# Tuning an antibody against a DUF2922 domain-containing protein

The target is a DUF2922 domain-containing protein from a Clostridiales bacterium.

Target sequence (residues carry no prefix): MSDITERLAMVFNTNEGKTFTFNLEVPKPDLTTKEVEDNMNAFIDLNLGNKFSLSGIKSANVIVTTKKKLI

Starting antibody Fv (H: for heavy, L: for light, each chain numbered sequentially): VH: EVQLQQSGPELVKPGASVKVSCKASGYNFLGAALYWVKQNHGESLEWIAYIFPLGGDTFYNQKFQGKATVTLDKSSSTAFMHLNSLTSEDSAVYYCARTRNYYDFWGQGTLVTVSA VL: QAVVTQESALTTSPGETVTLTCRSSTGAVLTVNNVNWVQEKPDHLFSGLIGVTNIRNPGVPARFSGSLTGDKAVLTITGAQTEDEAIYFCALNYDRHQVFGGGTKLTVL

This is the structural model for those sequences.
């Protein structure tokens, strides 16, 4: 039987020239681009990149993982 | 119209707990973070925490870790702040505020009075 | 740890330009400090004026502007009005933490 999981990966550019990714469980099935963008902009404005200085949005993806149990 | 409606005043004894609510209306609750702020007797302001309703993520001022716990109920568009082990130093007005790049809308405040 | 300092009080007259300042104990106020300006009117009526250093909130009059000048953040009211009499707080972000200034009481006579 297959298990399916979904996570939202919010990827930011940083002033250090690297990326920073914040992951969260997908909060609802009808997630909109605007909801995600607004939250990512708030992360930037509050500089929530741990030790990185967030400089902008790079990408945001819903990542779906399917596990098929063989045993 | 954007509104943040906070629960009414609390009068409690030292050692008790209180739960302040902040009900949002007039906007997409998942689209903005909420802020909790304490206004002290001298009218100074202290940031307590952010909560991001989209994922439920919270970020605390270290001074309030262990004192405050922030939660939410997405179905009612309501955020909560629980204050435990109250002392007279916790007597203050507590605000929730919406932030999307800025603190644009504030709740009306909740007076918490801790008296022996 | 960081302390944010504002003038305790300022007095101006209707039509005058007044500037309120916001200083950081850690050094110059920078764009990364993401300065916010908040207005408190009587009976604890708070509203946001400016965020991200210089972006006015919707509905905020154009006479309010924010900038970084020298080592400090500045709120400028160009052509002050009697209704601008209020307490003004700045808030600076330091790596996830917000620190509020002590507030400036503006009197418009």
């Amino acid at each position: 039987m297959s298990d399916i999981t979904e996570r939202l990966a919010m990827v930011f550019n940083t002033n250090e020239g690297k990326t920073f990714t914040f992951n969260l469980e997908v909060p609802k099935p009808d997630l909109t681009t605007k909801e995600v963008e607004d939250n990512m902009n708030a992360f930037i404005d509050l500089n929530l990149g741990n030790k990185f200085s967030l400089s902008g949005i790079k990408s945001a993806n819903v990542i779906v993982t399917t596990k098929k149990k063989l045993i | 119209e954007v509104q943040l409606q906070q629960s009414g005043p609390e009068l409690v004894k030292p050692g008790a707990s209180v739960k302040v609510s902040c009900k949002a209306s007039g906007y997409n609750f998942l689209g903005a973070a909420l802020y909790w702020v304490k206004q002290n007797h001298g009218e100074s302001l202290e940031w307590i925490a952010y909560i991001f309703p989209l994922g439920g993520d919270t970020f605390y001022n270290q001074k309030f870790q262990g004192k405050a716990t922030v939660t939410l109920d997405k179905s009612s568009s309501t955020a909560f702040m629980h204050l435990n082990s109250l002392t007279s130093e916790d007597s203050a007005v507590y605000y929730c505020a919406r932030t999307r790049n800025y603190y644009d809308f504030w709740g009306q405040g909740t007076l918490v009075t801790v008296s022996a | 740890q960081a302390v944010v300092t504002q003038e305790s009080a300022l007095t101006t007259s209707p039509g005058e330009t007044v500037t309120l300042t916001c200083r950081s104990s850690t050094g110059a106020v920078l764009t990364v400090n993401n300065v916010n300006w908040v207005q408190e009117k009587p009976d604890h009526l708070f509203s946001g004026l400016i965020g991200v250093t210089n972006i006015r909130n919707p509905g905020v009059p154009a006479r309010f502007s924010g900038s970084l000048t020298g080592d400090k953040a500045v709120l400028t009211i160009t052509g002050a009005q009697t209704e601008d009499e209020a307490i003004y707080f700045c808030a600076l972000n330091y790596d996830r933490h917000q620190v509020f200034g002590g507030g400036t009481k503006l009197t418009v006579l």

Every structure and outcome here comes from computation, and none has been measured in an assay.

## The heavy chain's CDR-H3 and CDR-H2 loops

Problem: What happens when H:N101D puts a negative charge in CDR-H3?

Solution: The swap is expected to hurt. H:N101 has no steady target contact, yet with aspartate the complex cannot be modelled confidently. Repulsion from the target's nearby D38 and D45 is possible, but no lost contact explains the result.

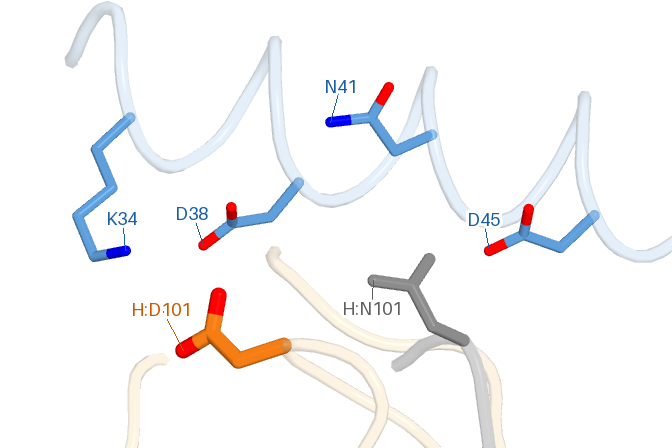
H:N101D is overlaid on the baseline pose near target K34, D38, N41 and D45, with the old side chain gray, the new one orange and target residues blue. Here and below, any dashes link polar atoms that lie close in one sampled model; the discussion ignores those that don't recur across predictions.

Problem: How does H:R100L, a leucine one position earlier, fare?

Solution: It comes out behind in the prediction. H:R100 rests against target D38 and forms a salt bridge with it. Leucine cannot pair with a charge, which may be why this candidate has no reliable placement.

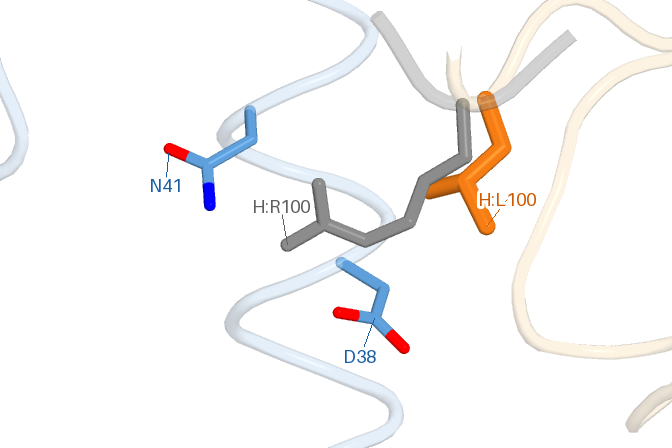
H:R100L is shown beside target D38 and N41.

Problem: What if H:R100L is combined with H:L54G in CDR-H2?

Solution: The predicted effect is negative. In the baseline, H:L54 lies against target P27 and N39. Glycine removes that side chain while the other swap removes the salt bridge, and the docking is uncertain. Since H:R100L is a loss alone, glycine's share is unknown.

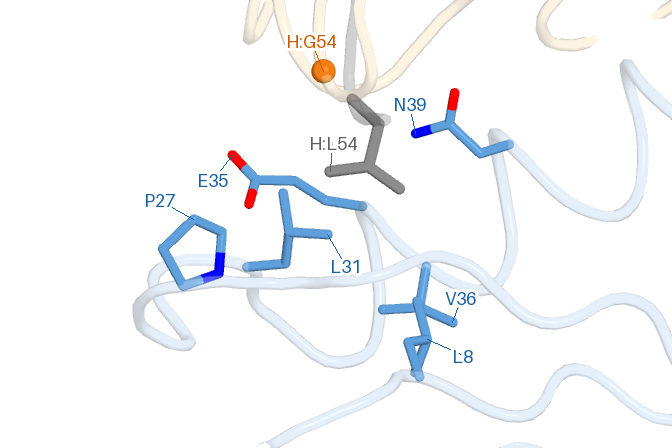
H:L54G appears among target residues including P27, L31 and N39.

Problem: What does H:F52V, a smaller hydrophobic residue in CDR-H2, do?

Solution: It is predicted to be harmful. The H:F52 ring touches target A42, F43, L46 and L48, a hydrophobic patch. Valine is probably too short to cover it, and no convincing complex emerges.

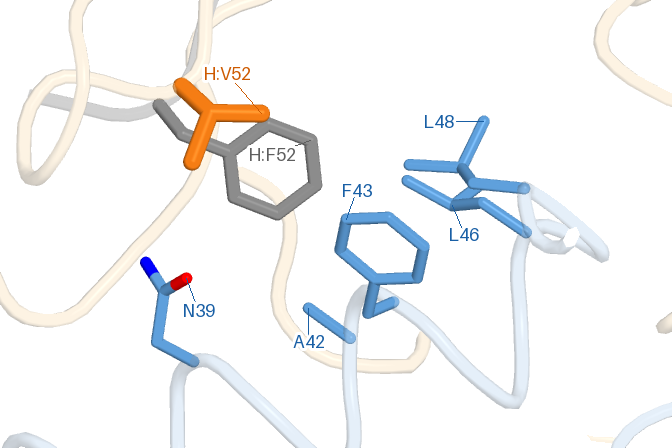
H:F52V is drawn with target A42, F43, L46 and L48.

## CDR-L3 and the surface around target L48

Problem: How do H:D57G in CDR-H2 and L:R96Q in CDR-L3 perform together?

Solution: The pair is a predicted loss. H:D57 sits against target F22, and L:R96 against target L48. Shortening both may sacrifice that packing, but the candidate's pose is uncertain and neither swap can be singled out.

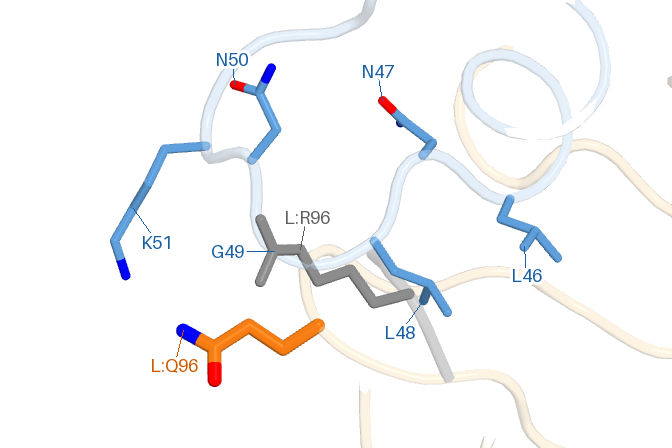
L:R96Q is shown by the target stretch from L46 to K51.

Problem: What about L:R96I alone, a branched hydrophobic residue in CDR-L3?

Solution: This candidate falls behind in the prediction. Isoleucine looks like a natural partner for target L48, but the antibody no longer docks confidently. Arginine's long chain may supply reach that isoleucine lacks.

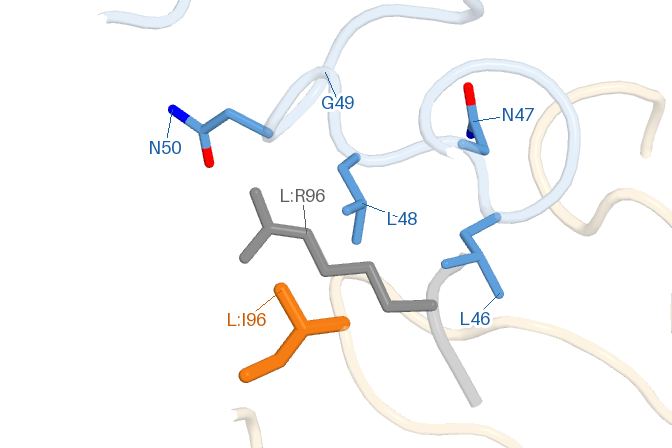
L:R96I appears alongside target L46, N47, L48, G49 and N50.

Problem: How does L:R96L, with its branch farther from the backbone, compare with the baseline?

Solution: It too is expected to hurt, and leaves no dependable pose. Glutamine, isoleucine and leucine all appear in losing candidates, suggesting that arginine's length, charge or both matter beside target L48. The starting design remains the baseline.

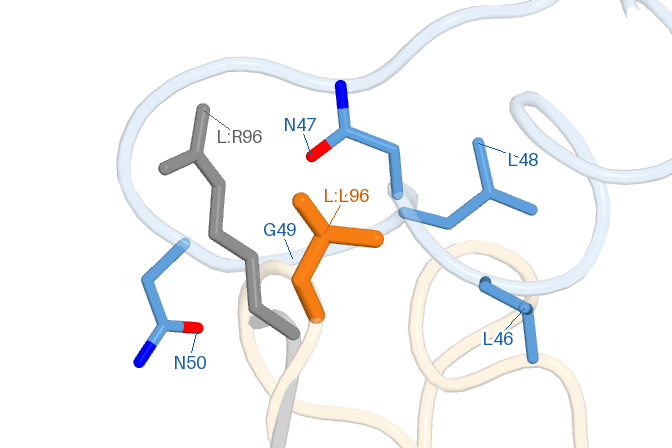
L:R96L is pictured with target residues L46 through N50.

## CDR-H1 and CDR-H3 along the target helix

Problem: What follows from H:L30Y in CDR-H1 together with H:T99L in CDR-H3?

Solution: The result is a large predicted gain, and both swaps enter the baseline. H:Y30 keeps leucine's contact with target K28 and the backbone hydrogen bond to N39, while also reaching E35. H:L99 meets target L46, where threonine had no steady contact. Elsewhere, L:R96 gains a backbone-to-backbone hydrogen bond with L46.

Both larger side chains plausibly fill space at the interface, though this candidate cannot divide the credit.

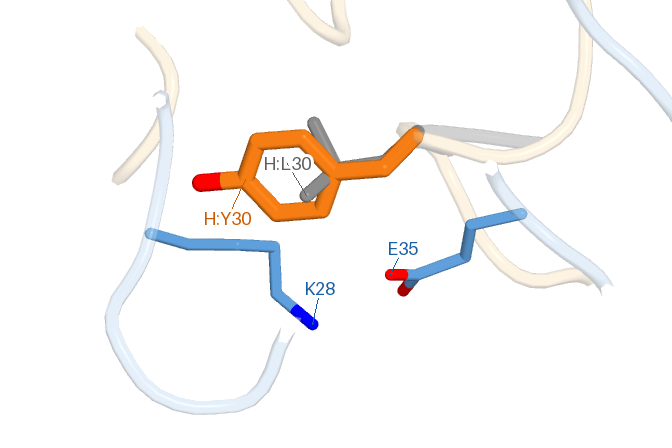
H:L30Y is shown with target K28 and E35.

Problem: What is the effect of H:Y30M, trading the CDR-H1 ring for a flexible chain?

Solution: It comes out far behind in the prediction. Methionine keeps the contact with target K28 and the backbone bond to N39, but touches P27 instead of E35. A broad ring with a polar tip may suit the charged K28 and E35 surface better than a nonpolar chain.

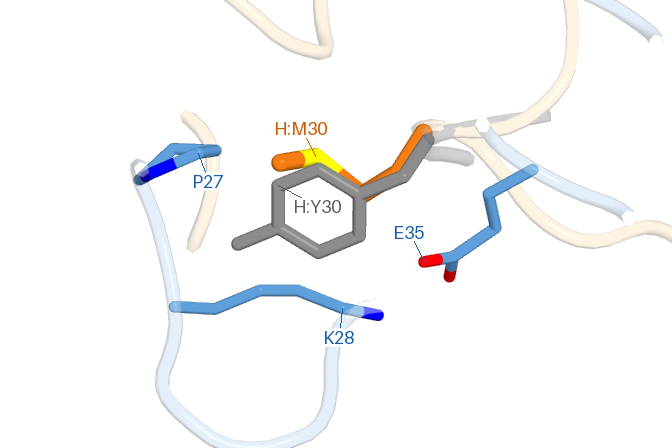
H:Y30M appears beside target P27, K28 and E35.

Problem: What happens when H:R100E reverses a charge in CDR-H3?

Solution: The swap is expected to help, and it joins the baseline. Arginine forms a salt bridge with target D38 but lies close to positive K34. Glutamate gives up both, and puts its own negative charge near D38.

Those local changes do not explain the gain, which may come from shifts elsewhere. H:N101 now hydrogen bonds to target D38, L:N34 bonds to the I44 backbone, and H:Y50 reaches L48. In exchange, H:N28 stops packing against E35, and L:N93 and L:R96 lose their bonds to the L46 backbone.

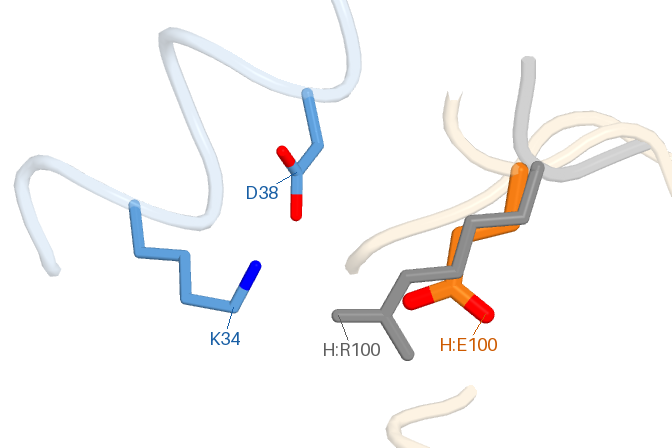
H:R100E is drawn with target K34 and D38.

## CDR-H1, CDR-L3 and the target loop from N47 to S53

Problem: How does the pairing of H:G31V in CDR-H1 and L:Y94D in CDR-L3 fare?

Solution: Its predicted effect is negative. H:G31 only grazes target D38 and N39, whereas valine presses against K34, E35 and D38. H:Y30 also gains contact with E35, and H:E100 a salt bridge with K34.

On the light chain, however, L:D94 loses the backbone hydrogen bond that L:Y94 makes to target N47. L:N93 also lets go of N47, and L:D95 of N50. These losses may outweigh the new contacts, although neither swap is tested alone.

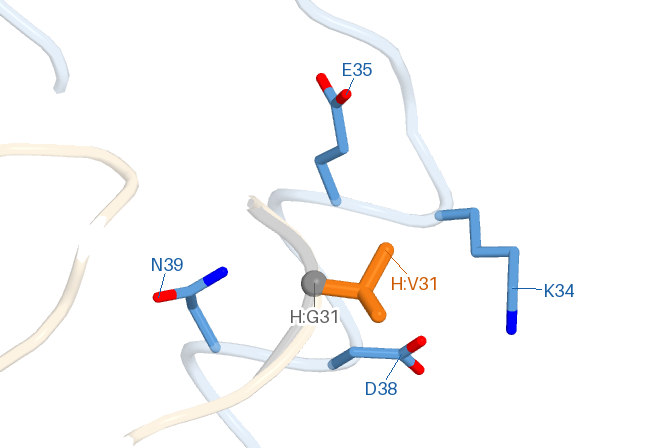
H:G31V is shown among target K34, E35, D38 and N39.

Problem: What does L:D95Y, an aromatic ring in CDR-L3, change?

Solution: It is predicted to be harmless but no real improvement, so the baseline stays. Aspartate touches target N50 and K51 and hydrogen bonds to their backbones. Tyrosine instead leans on K51 and F52, while L:R96 loses contact with N50. The new packing seems roughly to repay the lost bonds.

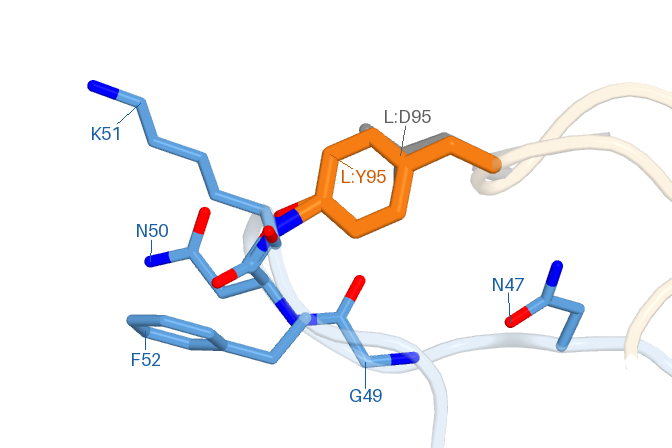
L:D95Y appears near target N50, K51 and F52.

## CDR-H3 beside target A42 and L46

Problem: What happens when H:L99T restores the original threonine in CDR-H3?

Solution: A large predicted loss follows. Leucine nestles against target A42 and L46, while the smaller, polar threonine only brushes A42. H:N101 loses its bond to D38, and L:N93 trades bonds with D45 and N47 for one to the L46 backbone. This reversal isolates H:L99 as important in the current baseline.

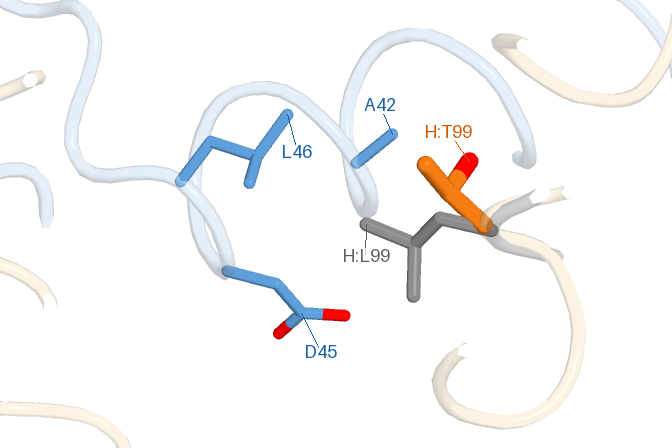
H:L99T is pictured with target A42, D45 and L46.

Problem: How does H:L99M, an unbranched hydrophobic residue at the same spot, compare?

Solution: It is expected to hurt badly. The candidate cannot be placed with confidence, so there are no new contacts to inspect. Hydrophobicity alone appears insufficient, and leucine's branched shape may be what fits against target A42 and L46.

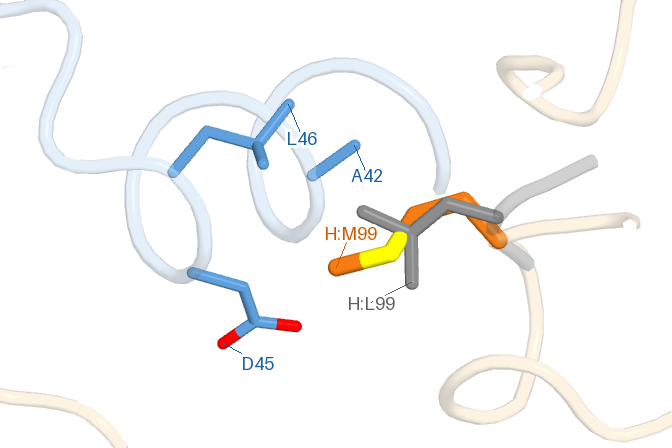
H:L99M is shown next to target A42, D45 and L46.

## The CDR3 loops near target N50 and D38

Problem: What does L:D95I, a compact nonpolar residue in CDR-L3, do?

Solution: This candidate comes out ahead in the prediction and becomes the baseline. Isoleucine gives up aspartate's hydrogen bonds to the target N50 and K51 backbones and settles against N50, F52 and S53. H:Y102 gains packing and a hydrogen bond with N41, and L:R96 bonds to the G49 backbone. Meanwhile, L:Y94 loses its bond to N47, and L:R96 its contact with N50.

Tyrosine also reaches target F52 without a gain, so the benefit probably depends on isoleucine's shape and the adjustments around it.

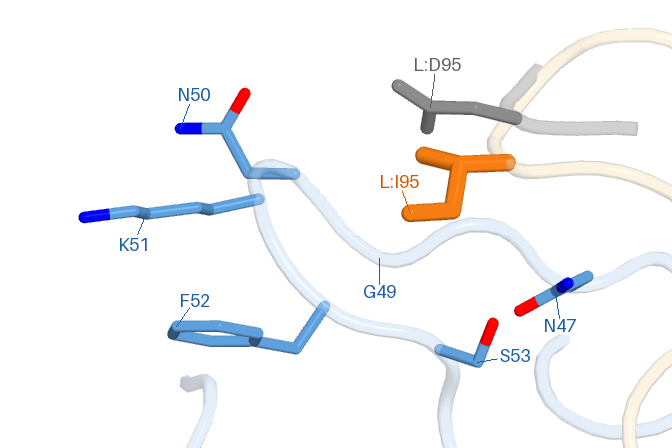
L:D95I is drawn with the target loop, including N50, K51, F52 and S53.

Problem: What if H:E100Y replaces the CDR-H3 glutamate with a neutral, polar ring?

Solution: The predicted effect is about neutral, and glutamate stays. Tyrosine removes the like-charge pairing with target D38, rests against that residue, and hydrogen bonds to both K34 and D38. However, H:N101 and H:Y102 lose their hydrogen bonds to N41, which may cancel the benefit.

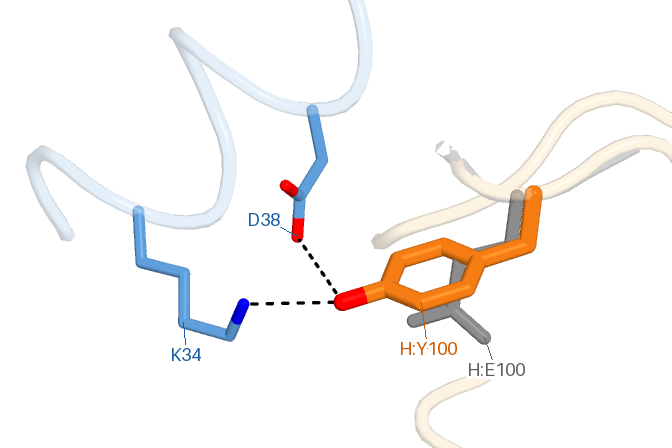
H:E100Y appears with target K34 and D38.

## What this target wants from a binder

The best design carries H:L30Y, H:T99L, H:R100E and L:D95I. It comes out far ahead of the start in the prediction, with a confidently modelled interface.

Its sequence: VH: EVQLQQSGPELVKPGASVKVSCKASGYNFYGAALYWVKQNHGESLEWIAYIFPLGGDTFYNQKFQGKATVTLDKSSSTAFMHLNSLTSEDSAVYYCARLENYYDFWGQGTLVTVSA VL: QAVVTQESALTTSPGETVTLTCRSSTGAVLTVNNVNWVQEKPDHLFSGLIGVTNIRNPGVPARFSGSLTGDKAVLTITGAQTEDEAIYFCALNYIRHQVFGGGTKLTVL

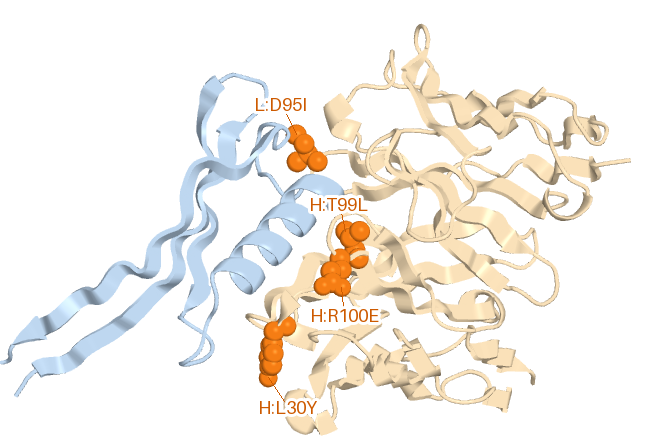
The whole final complex is shown with the target pale blue, the binder pale orange and the side chains that differ from the start as orange spheres.

The predictions favor hydrophobic cover over target A42, F43, L46 and L48. That means an aromatic ring at H:F52 and leucine specifically at H:L99, flanked by H:Y50 and H:F59, which no candidate varies. Around this core, they favor tyrosine at H:Y30 beside target K28, a long arginine at L:R96 along L48 and G49, and compact L:I95 against N50, F52 and S53.

Polar contacts complete the modelled interface. H:N101 and H:Y102 supply hydrogen bonds around target D38 and N41, while L:N34 and L:N93 engage the stretch from I44 to N47. Heavy-chain position 100 seems to prefer a polar group without positive charge: glutamate beats arginine and tyrosine matches glutamate, whereas leucine, tried only on the starting design, falls behind arginine.

The predictions argue against shrinking H:F52, replacing H:L99 with threonine or methionine, putting methionine at H:Y30, making H:N101 acidic, or exchanging L:R96 for a branched hydrophobic residue. They also favor judging each swap across the whole interface, since new contacts at one loop can come with lost hydrogen bonds at another.